A tyrosine on one of the target's helices sits at the heart of this binding site, next to an arginine-bearing loop. The target is a CoA-binding domain-containing protein, possibly a single domain of it, and the binder is a 64-residue minibinder with two helices. No binding measurements enter this account: every structure and every outcome is computed.

Target sequence: MPTTLILGASNKPERYANRAQKQLIENGHQVVLVNPKGGTIDGIKCYKQLSDVSKANGLNKVDTVTLYVNPSIVEQQQQAIAALNPRRVIFNPGSEHQQAAEYFNAKGITTENACTLVLLSMGTY

Starting binder: MSEEEKIELGKKLIKYRKITLSYKKEEEESIKSGTENAKEDEIYVKFNEKELKKLFLEYLKAVN

Folding the sequences together gives this model.
Amino acid sequence: MPTTLILGASNKPERYANRAQKQLIENGHQVVLVNPKGGTIDGIKCYKQLSDVSKANGLNKVDTVTLYVNPSIVEQQQQAIAALNPRRVIFNPGSEHQQAAEYFNAKGITTENACTLVLLSMGTY
Amino acid sequence: MSEEEKIELGKKLIKYRKITLSYKKEEEESIKSGTENAKEDEIYVKFNEKELKKLFLEYLKAVN
Repeated sequence: MPTTLILGASNKPERYANRAQKQLIENGHQVVLVNPKGGTIDGIKCYKQLSDVSKANGLNKVDTVTLYVNPSIVEQQQQAIAALNPRRVIFNPGSEHQQAAEYFNAKGITTENACTLVLLSMGTY
Repeated sequence: MSEEEKIELGKKLIKYRKITLSYKKEEEESIKSGTENAKEDEIYVKFNEKELKKLFLEYLKAVN
């Protein structure tokens, strides 16, 4: 199964990013978690920044980056996201950024504005 | 569009509507309980409602 990176991972069960982590795992996806707070979320290492993921040994290539951060953070991080060379970037509700999507598309990265949880529920993830 | 494709689009619409209703119920519960998650719930409900409208219009176009 492909690896999904969650930018804006959360240890709060009510947050949509935390629900997405659980549903991705239940659907057989491997997850990589990124949040400046770091730590461990539900038993999974949470990297403090995207560059730490690039340096990590033993991680599968990131296929999908799913965004749970506000648009200003998306803009700030767009180069680091592209450096992972994912096949796809998903802008979850509240993270949409038109210029970042165009930047990713120009680099051959597919983008969509979608709710990851709905995609998983619909079987279209 | 084939008859089979119209049926599948209709099934997709029904499923998406059920998901949207579930999110609306969760939003109502968050508002009732006064949790801070209500703002995030509202964002997702509005997004899902917009996508449901798009899917519904696609369905109507396909069957007319």

That tyrosine is target Y16. Residues belong to the binder unless marked as the target's. Each variant is built on, and compared with, the incumbent, meaning the best design so far.

E40K+Y44H alters helix 2, where E40 forms a salt bridge with target R15 and Y44 lies against target Y16, P93 and C115. With both in place, predicted binding is much weaker than for the incumbent. K40 puts a positive charge beside the arginine, and the smaller H44 loses target C115. Repulsion and thinner packing may both contribute.

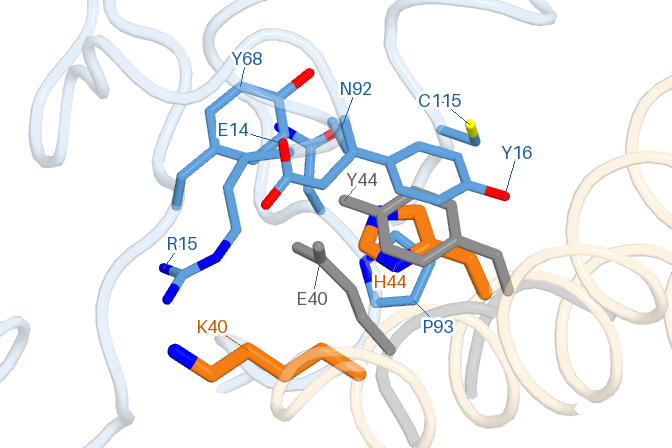
E40K+Y44H near target R15, Y16, P93 and C115, with old side chains gray, new ones orange and target residues blue. Only one of the repeated predictions is pictured each time, with dashes for its possible hydrogen bonds; the discussion ignores those that don't recur across predictions.

K12Q+N48Y replaces a helix 1 lysine resting on target M122 and a helix 2 asparagine that grazes target C115 and V118. Upon this change, the complex is predicted to form less readily. Y48 reaches target C115, but Q12 nearly lets go of the methionine, and neighboring contacts shift. The added ring apparently does not make up for the other changes.

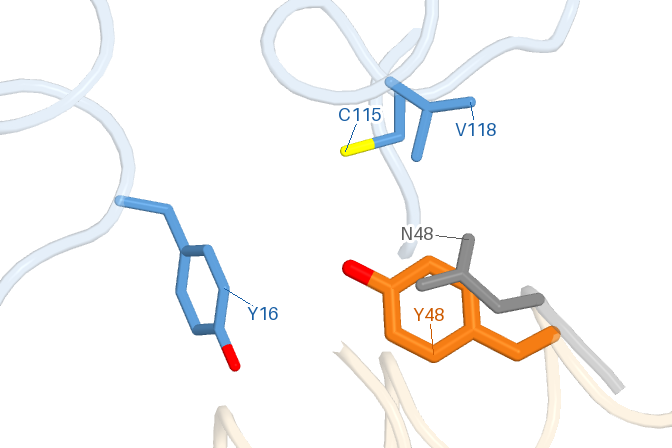
N48Y beside target Y16, C115 and V118.

E26G+Y44M+N48D changes the helix 1 glutamate paired with target R19, along with Y44 and the lightly engaged N48. It greatly weakens predicted binding, and no reliable pose emerges. Glycine cannot form the salt bridge and tends to loosen helices, methionine lacks a flat ring, and aspartate brings charge toward a nonpolar patch. Any of these could be responsible.

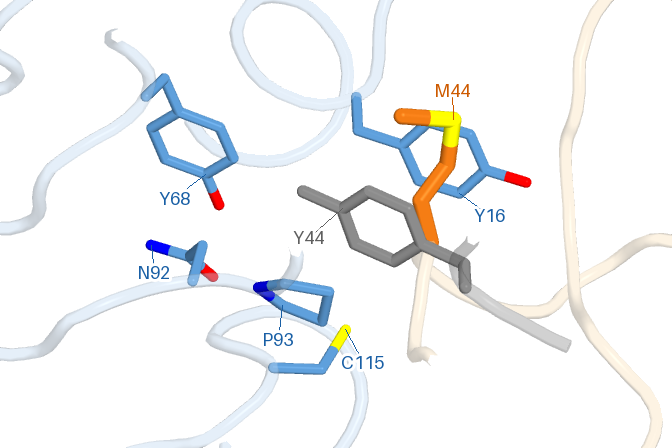
Y44M laid onto the incumbent's pose, near target Y16, P93 and C115.

Y23I+N37Y+E40Q involves Y23 of helix 1, which leans on target Y16; N37 of helix 2, which hydrogen-bonds to the backbone of target E14; and E40, the partner of target R15. In silico, affinity declines sharply relative to the incumbent. The binder's placement is uncertain, but losing a ring, a compact amide and a negative charge around the same loop is plausibly costly.

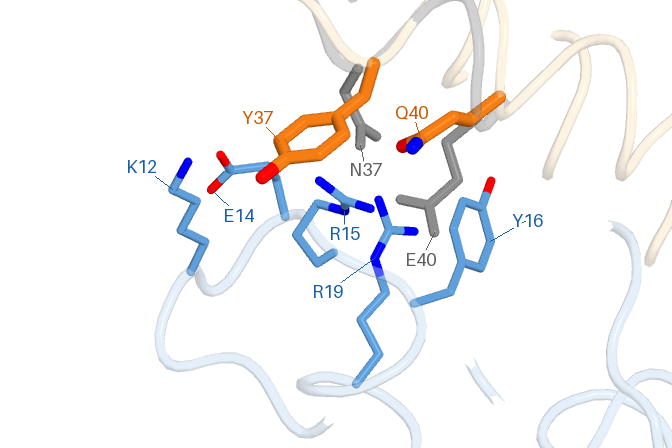
N37Y+E40Q superposed on the incumbent's pose, by target E14, R15 and Y16.

N37Y+E40A changes the same neighbors of target E14 and R15 while keeping Y23. The variant is predicted to leave the binder far less able to bind, again without a dependable pose. Changing Y23 is therefore not needed for such a drop, though the bulky Y37 and the truncated A40 cannot be told apart as causes.

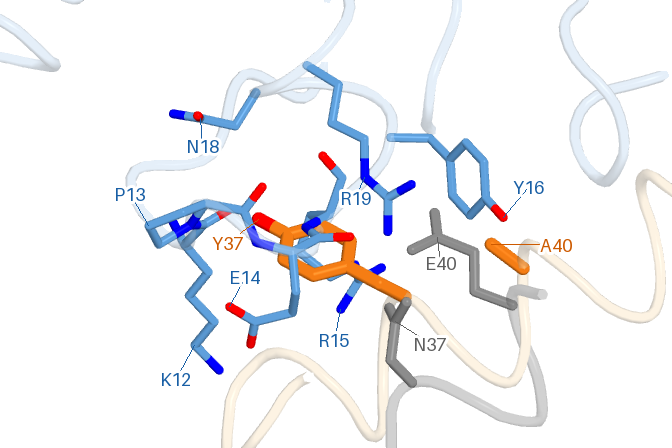
N37Y+E40A set on the incumbent's pose, near target E14, R15 and Y16.

K15L+Y16F+E40A pairs the alanine at 40 with two helix 1 substitutions. K15 hydrogen-bonds to the backbone of target S121, and binder Y16 lies on target V118 and M122. Applied to this binder, the set yields a far looser predicted complex with no settled arrangement. Leucine cannot make the lysine's hydrogen bond, nor alanine the glutamate's salt bridge, so both helices probably lose a polar anchor.

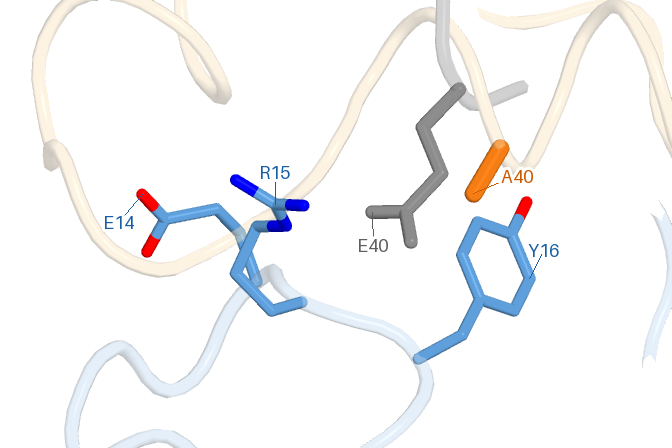
E40A placed on the incumbent's pose, beside target E14, R15 and Y16.

Y23L+F47L replaces the ring touching target Y16 and the helix 2 ring spread over target P93, N113 and A114. With the leucines in place, modelled binding is much weaker, and no pose can be trusted. Leucine is also hydrophobic, which suggests that ring size or shape matters at one or both positions.

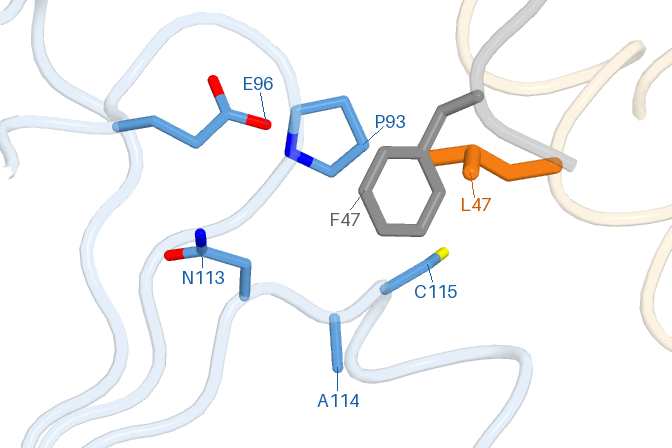
F47L near target P93, N113 and A114.

E40R+F47D changes the glutamate facing target R15 and the phenylalanine covering target P93. Upon these substitutions, the complex is predicted to form far less readily. The geometry is unresolved, but arginine would face a like charge, and aspartate would be hard to bury against proline and alanine.

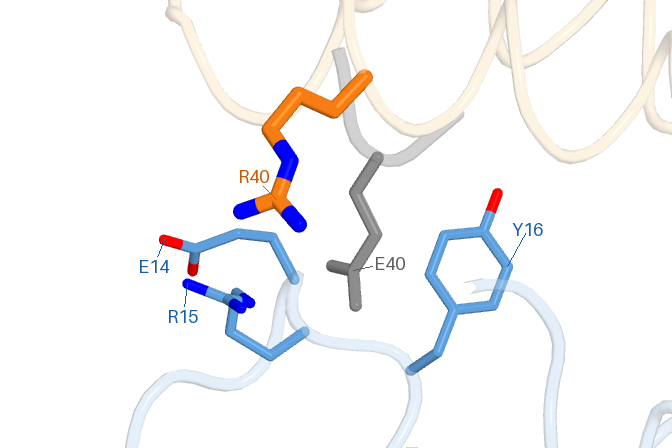
E40R overlaid on the incumbent's pose, near target E14, R15 and Y16.

Y16F+N37D+D41S alters the binder tyrosine on target V118 and M122, the asparagine at target E14, and D41, which hydrogen-bonds to target Y16. The combination strongly weakens predicted binding. F16 keeps its packing, whereas S41 scarcely reaches the target tyrosine. D37 gains a salt bridge to target R15 but gives up the backbone hydrogen bond and sits close to the negative target E14, so this position may prefer a neutral donor.

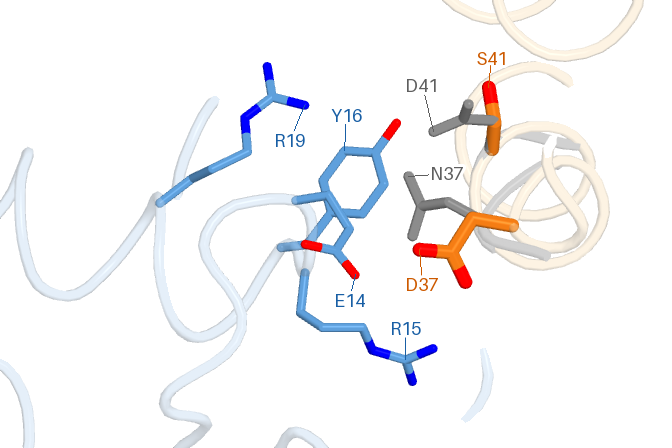
N37D+D41S among target E14, R15, Y16 and R19.

N37Q+K53L changes the amide bonded to target E14 and a helix 2 lysine with no lasting target contact. In silico, affinity improves over the incumbent, and both substitutions are carried forward. Q37 preserves the backbone hydrogen bond and packing, while binder E36 gains a salt bridge to target R15. The longer amide may fit the loop better. L53 stays off the interface but could help the binder's fold, so the credit cannot be assigned.

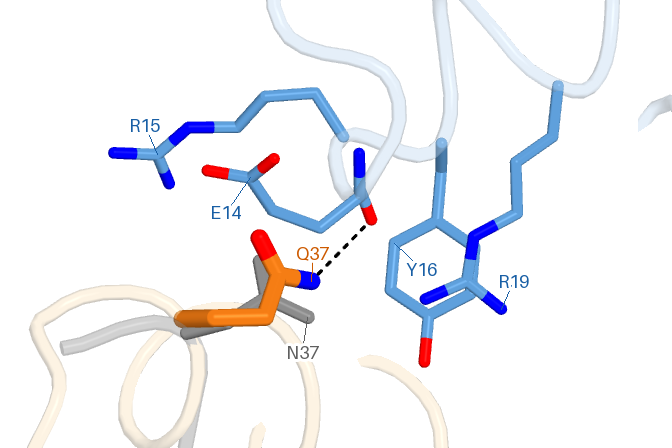
N37Q alongside target E14, R15, Y16 and R19.

K32A+L60V changes a residue in each helix, neither in steady contact with the target. The variant is predicted to leave the binder far less able to bind than the new incumbent, with no credible pose. Interface contacts do not explain this. Valine suits helices less well than leucine, so an effect on the fold is possible.

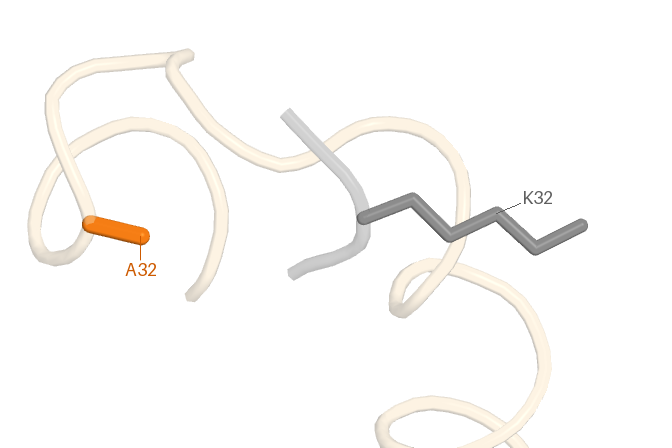
K32A on the incumbent's pose, with no target residue close enough to draw.

E40R+Y44W replaces E40, which now bonds to the backbone of target Y16 as well as pairing with target R15, and Y44, which spans target Y16, P93 and C115. Applied to this binder, it yields a looser predicted complex. W44 retains the tyrosine's partners, but R40 presses against the like-charged target R15, and the E36 salt bridge disappears. The charge reversal is the likelier cause.

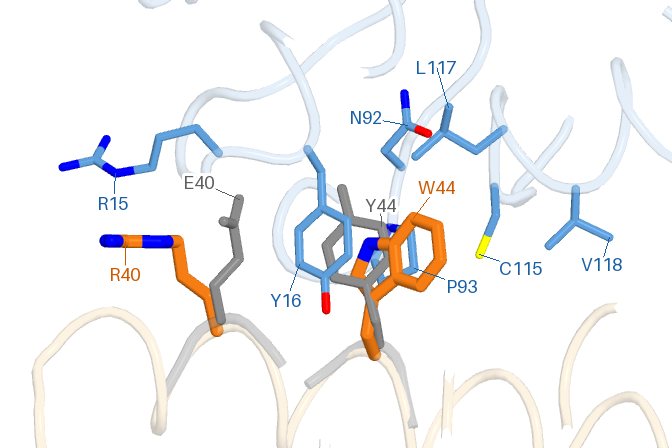
E40R+Y44W near target R15, Y16, P93 and C115.

Y44H+F47Y changes both rings that rest on target P93. With this pair in place, predicted binding is weaker than for the incumbent. Y47 hydrogen-bonds to the backbone of target N113, but H44 again misses target C115, and D41 loses its hydrogen bond to target Y16. Histidine may be too small or too polar for this patch.

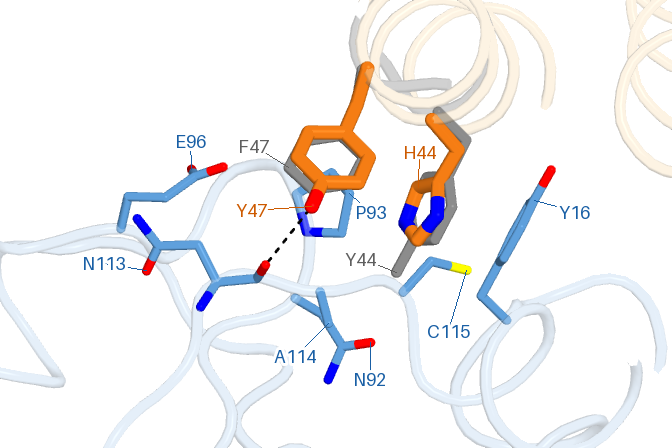
Y44H+F47Y by target Y16, P93, N113 and C115.

K12Y+E26D alters the helix 1 residues that meet target M122 and R19. Upon the change, the complex is predicted to form far less readily, and its arrangement is uncertain. Aspartate keeps the charge but may be too short to reach the arginine, or the tyrosine may fit poorly beside the methionine.

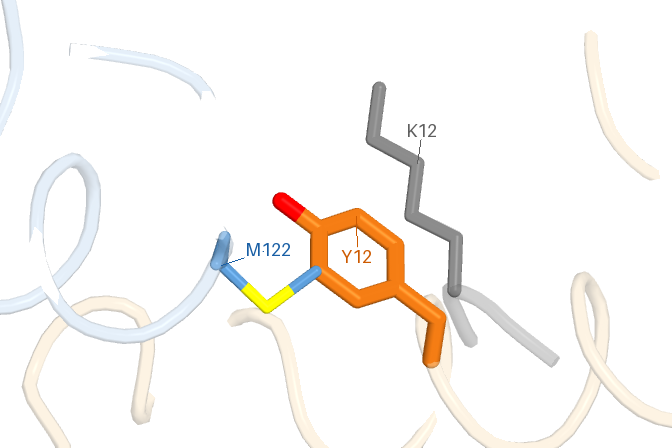
K12Y laid onto the incumbent's pose, next to target M122.

Y23R+E40L+F47M replaces the ring on target Y16, the glutamate at target R15 and the ring on target P93. It severely weakens predicted binding and leaves no convincing pose. R23 would add positive charge near an arginine-rich region, L40 cannot make polar contacts, and M47 offers no flat face. Their separate costs are unknown.

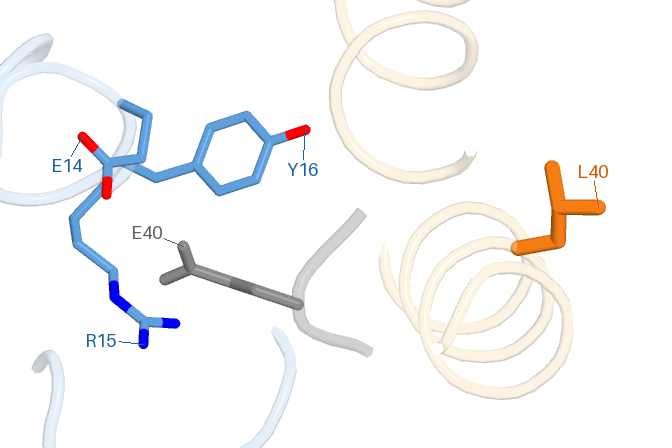
E40L superposed on the incumbent's pose, near target E14, R15 and Y16.

Y23Q+E36T+F47W changes those same two rings together with E36, now paired with target R15. In silico, affinity falls steeply relative to the incumbent, without a reliable placement. Keeping position 47 aromatic is not sufficient here. Tryptophan may be too large, or the loss may stem from the missing ring at 23 or charge at 36.

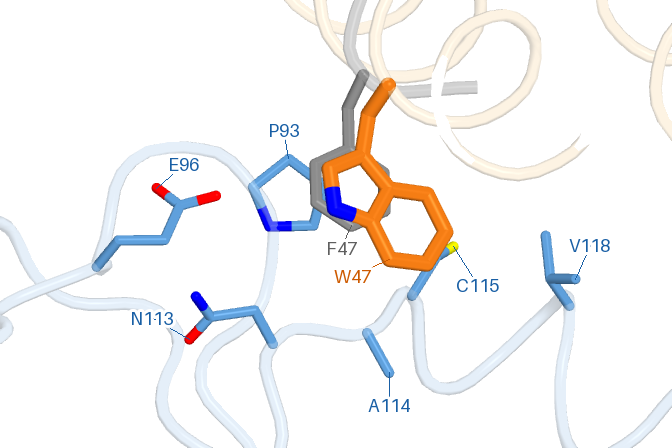
F47W beside target P93, N113, A114 and C115.

I14A+S33A alters two helix 1 residues that make no sustained contact with the target. The variant is expected to leave the binder much less able to bind. Neither alanine engages the target, and the E36 salt bridge is lost. That seems too little to explain the drop, and removing the isoleucine may weaken the binder's own packing.

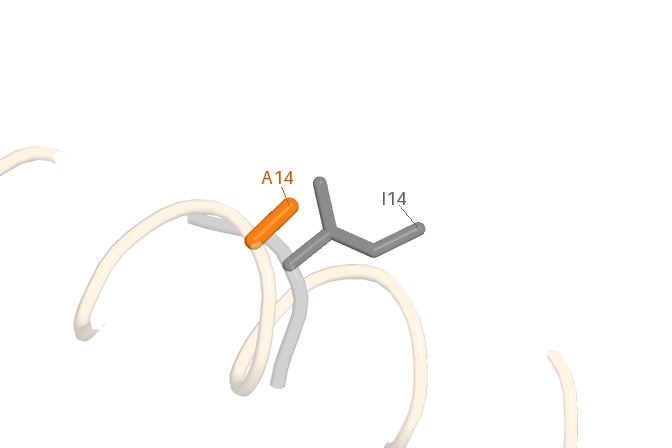
I14A, with no target residue near enough to show.

S33A+N48I+K50R changes S33 and K50, both clear of the target, and N48, which only brushes target C115 and V118. Applied to this binder, it yields a tighter predicted complex, and all three substitutions are carried forward. I48 packs against target V118, I19 reaches target S121, and Q37 also meets target R15. The gain comes despite losing the K12 contact, the E36 salt bridge and the D41 hydrogen bond. Matching isoleucine to a nonpolar surface is the most direct explanation, although no variant isolates it. The result also points toward I14A as the liability in the previous variant.

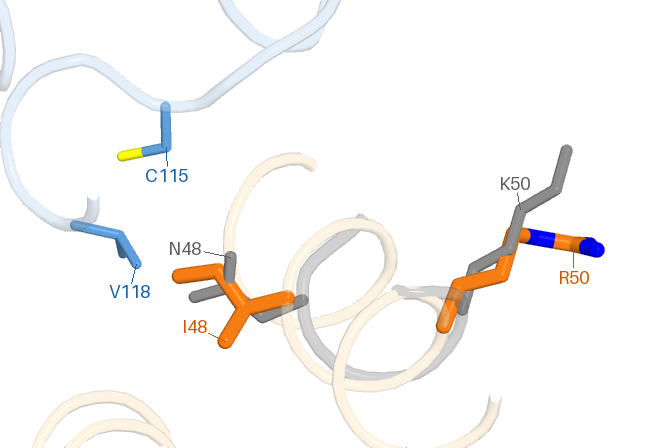
N48I+K50R near target C115 and V118.

E36L+E40K+D41P alters the start of helix 2. In the new incumbent, E36 has no steady contact, D41 skims target Y16, and E40 lies against target R15 and Y16 while bonding to the latter's backbone. With these substitutions in place, predicted binding is far weaker, and no trustworthy pose remains. Lysine would face the target arginine, and proline probably distorts the helix.

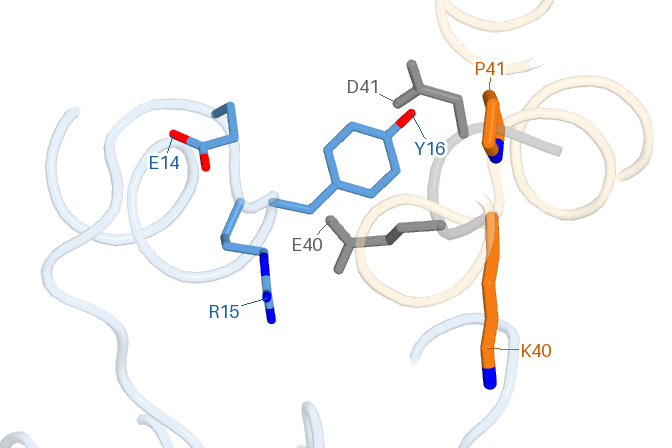
E40K+D41P set on the incumbent's pose, by target E14, R15 and Y16.

The best design overall is the start plus S33A+N37Q+N48I+K50R+K53L. It is predicted to bind far better than the start, and its interface is modelled with confidence.

Final binder: MSEEEKIELGKKLIKYRKITLSYKKEEEESIKAGTEQAKEDEIYVKFIERELLKLFLEYLKAVN

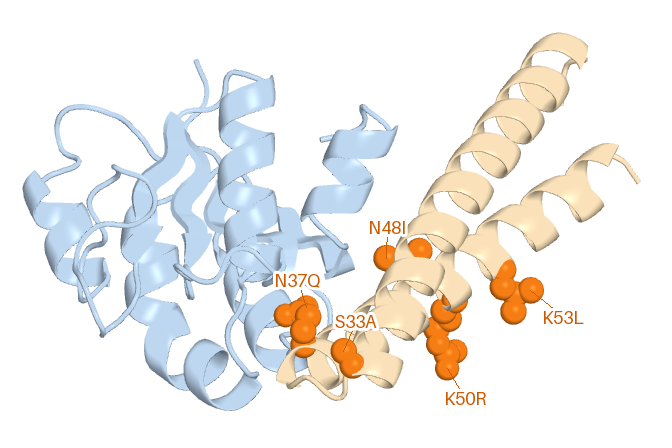
The whole final complex, with the target pale blue, the binder pale orange and side chains that differ from the start as orange spheres.

For this target, the predictions favor polar partners at the arginine-bearing loop and hydrophobic cover beside it. Position 37 does best with a neutral amide that hydrogen-bonds to the backbone of target E14. Glutamate is favored at 40, beside target R15 and Y16, and at 26, opposite target R19. Every variant replacing either fares worse, though always with other substitutions present.

The favored packing comes from Y23 and Y44 on target Y16, I43, Y44 and F47 around target P93, and a branched hydrophobic residue such as I48 on target V118. On helix 1, K15, Y16 and I19 cover target M122, with K15 also bonding to the backbone of target S121.

The predictions argue against positive charge at 40, negative charge or a bulky ring at 37, smaller or non-aromatic replacements for the rings at 23, 44 and 47, and proline within helix 2. They also suggest caution in trimming hydrophobic residues such as I14 and L60, which may support the fold without touching the target.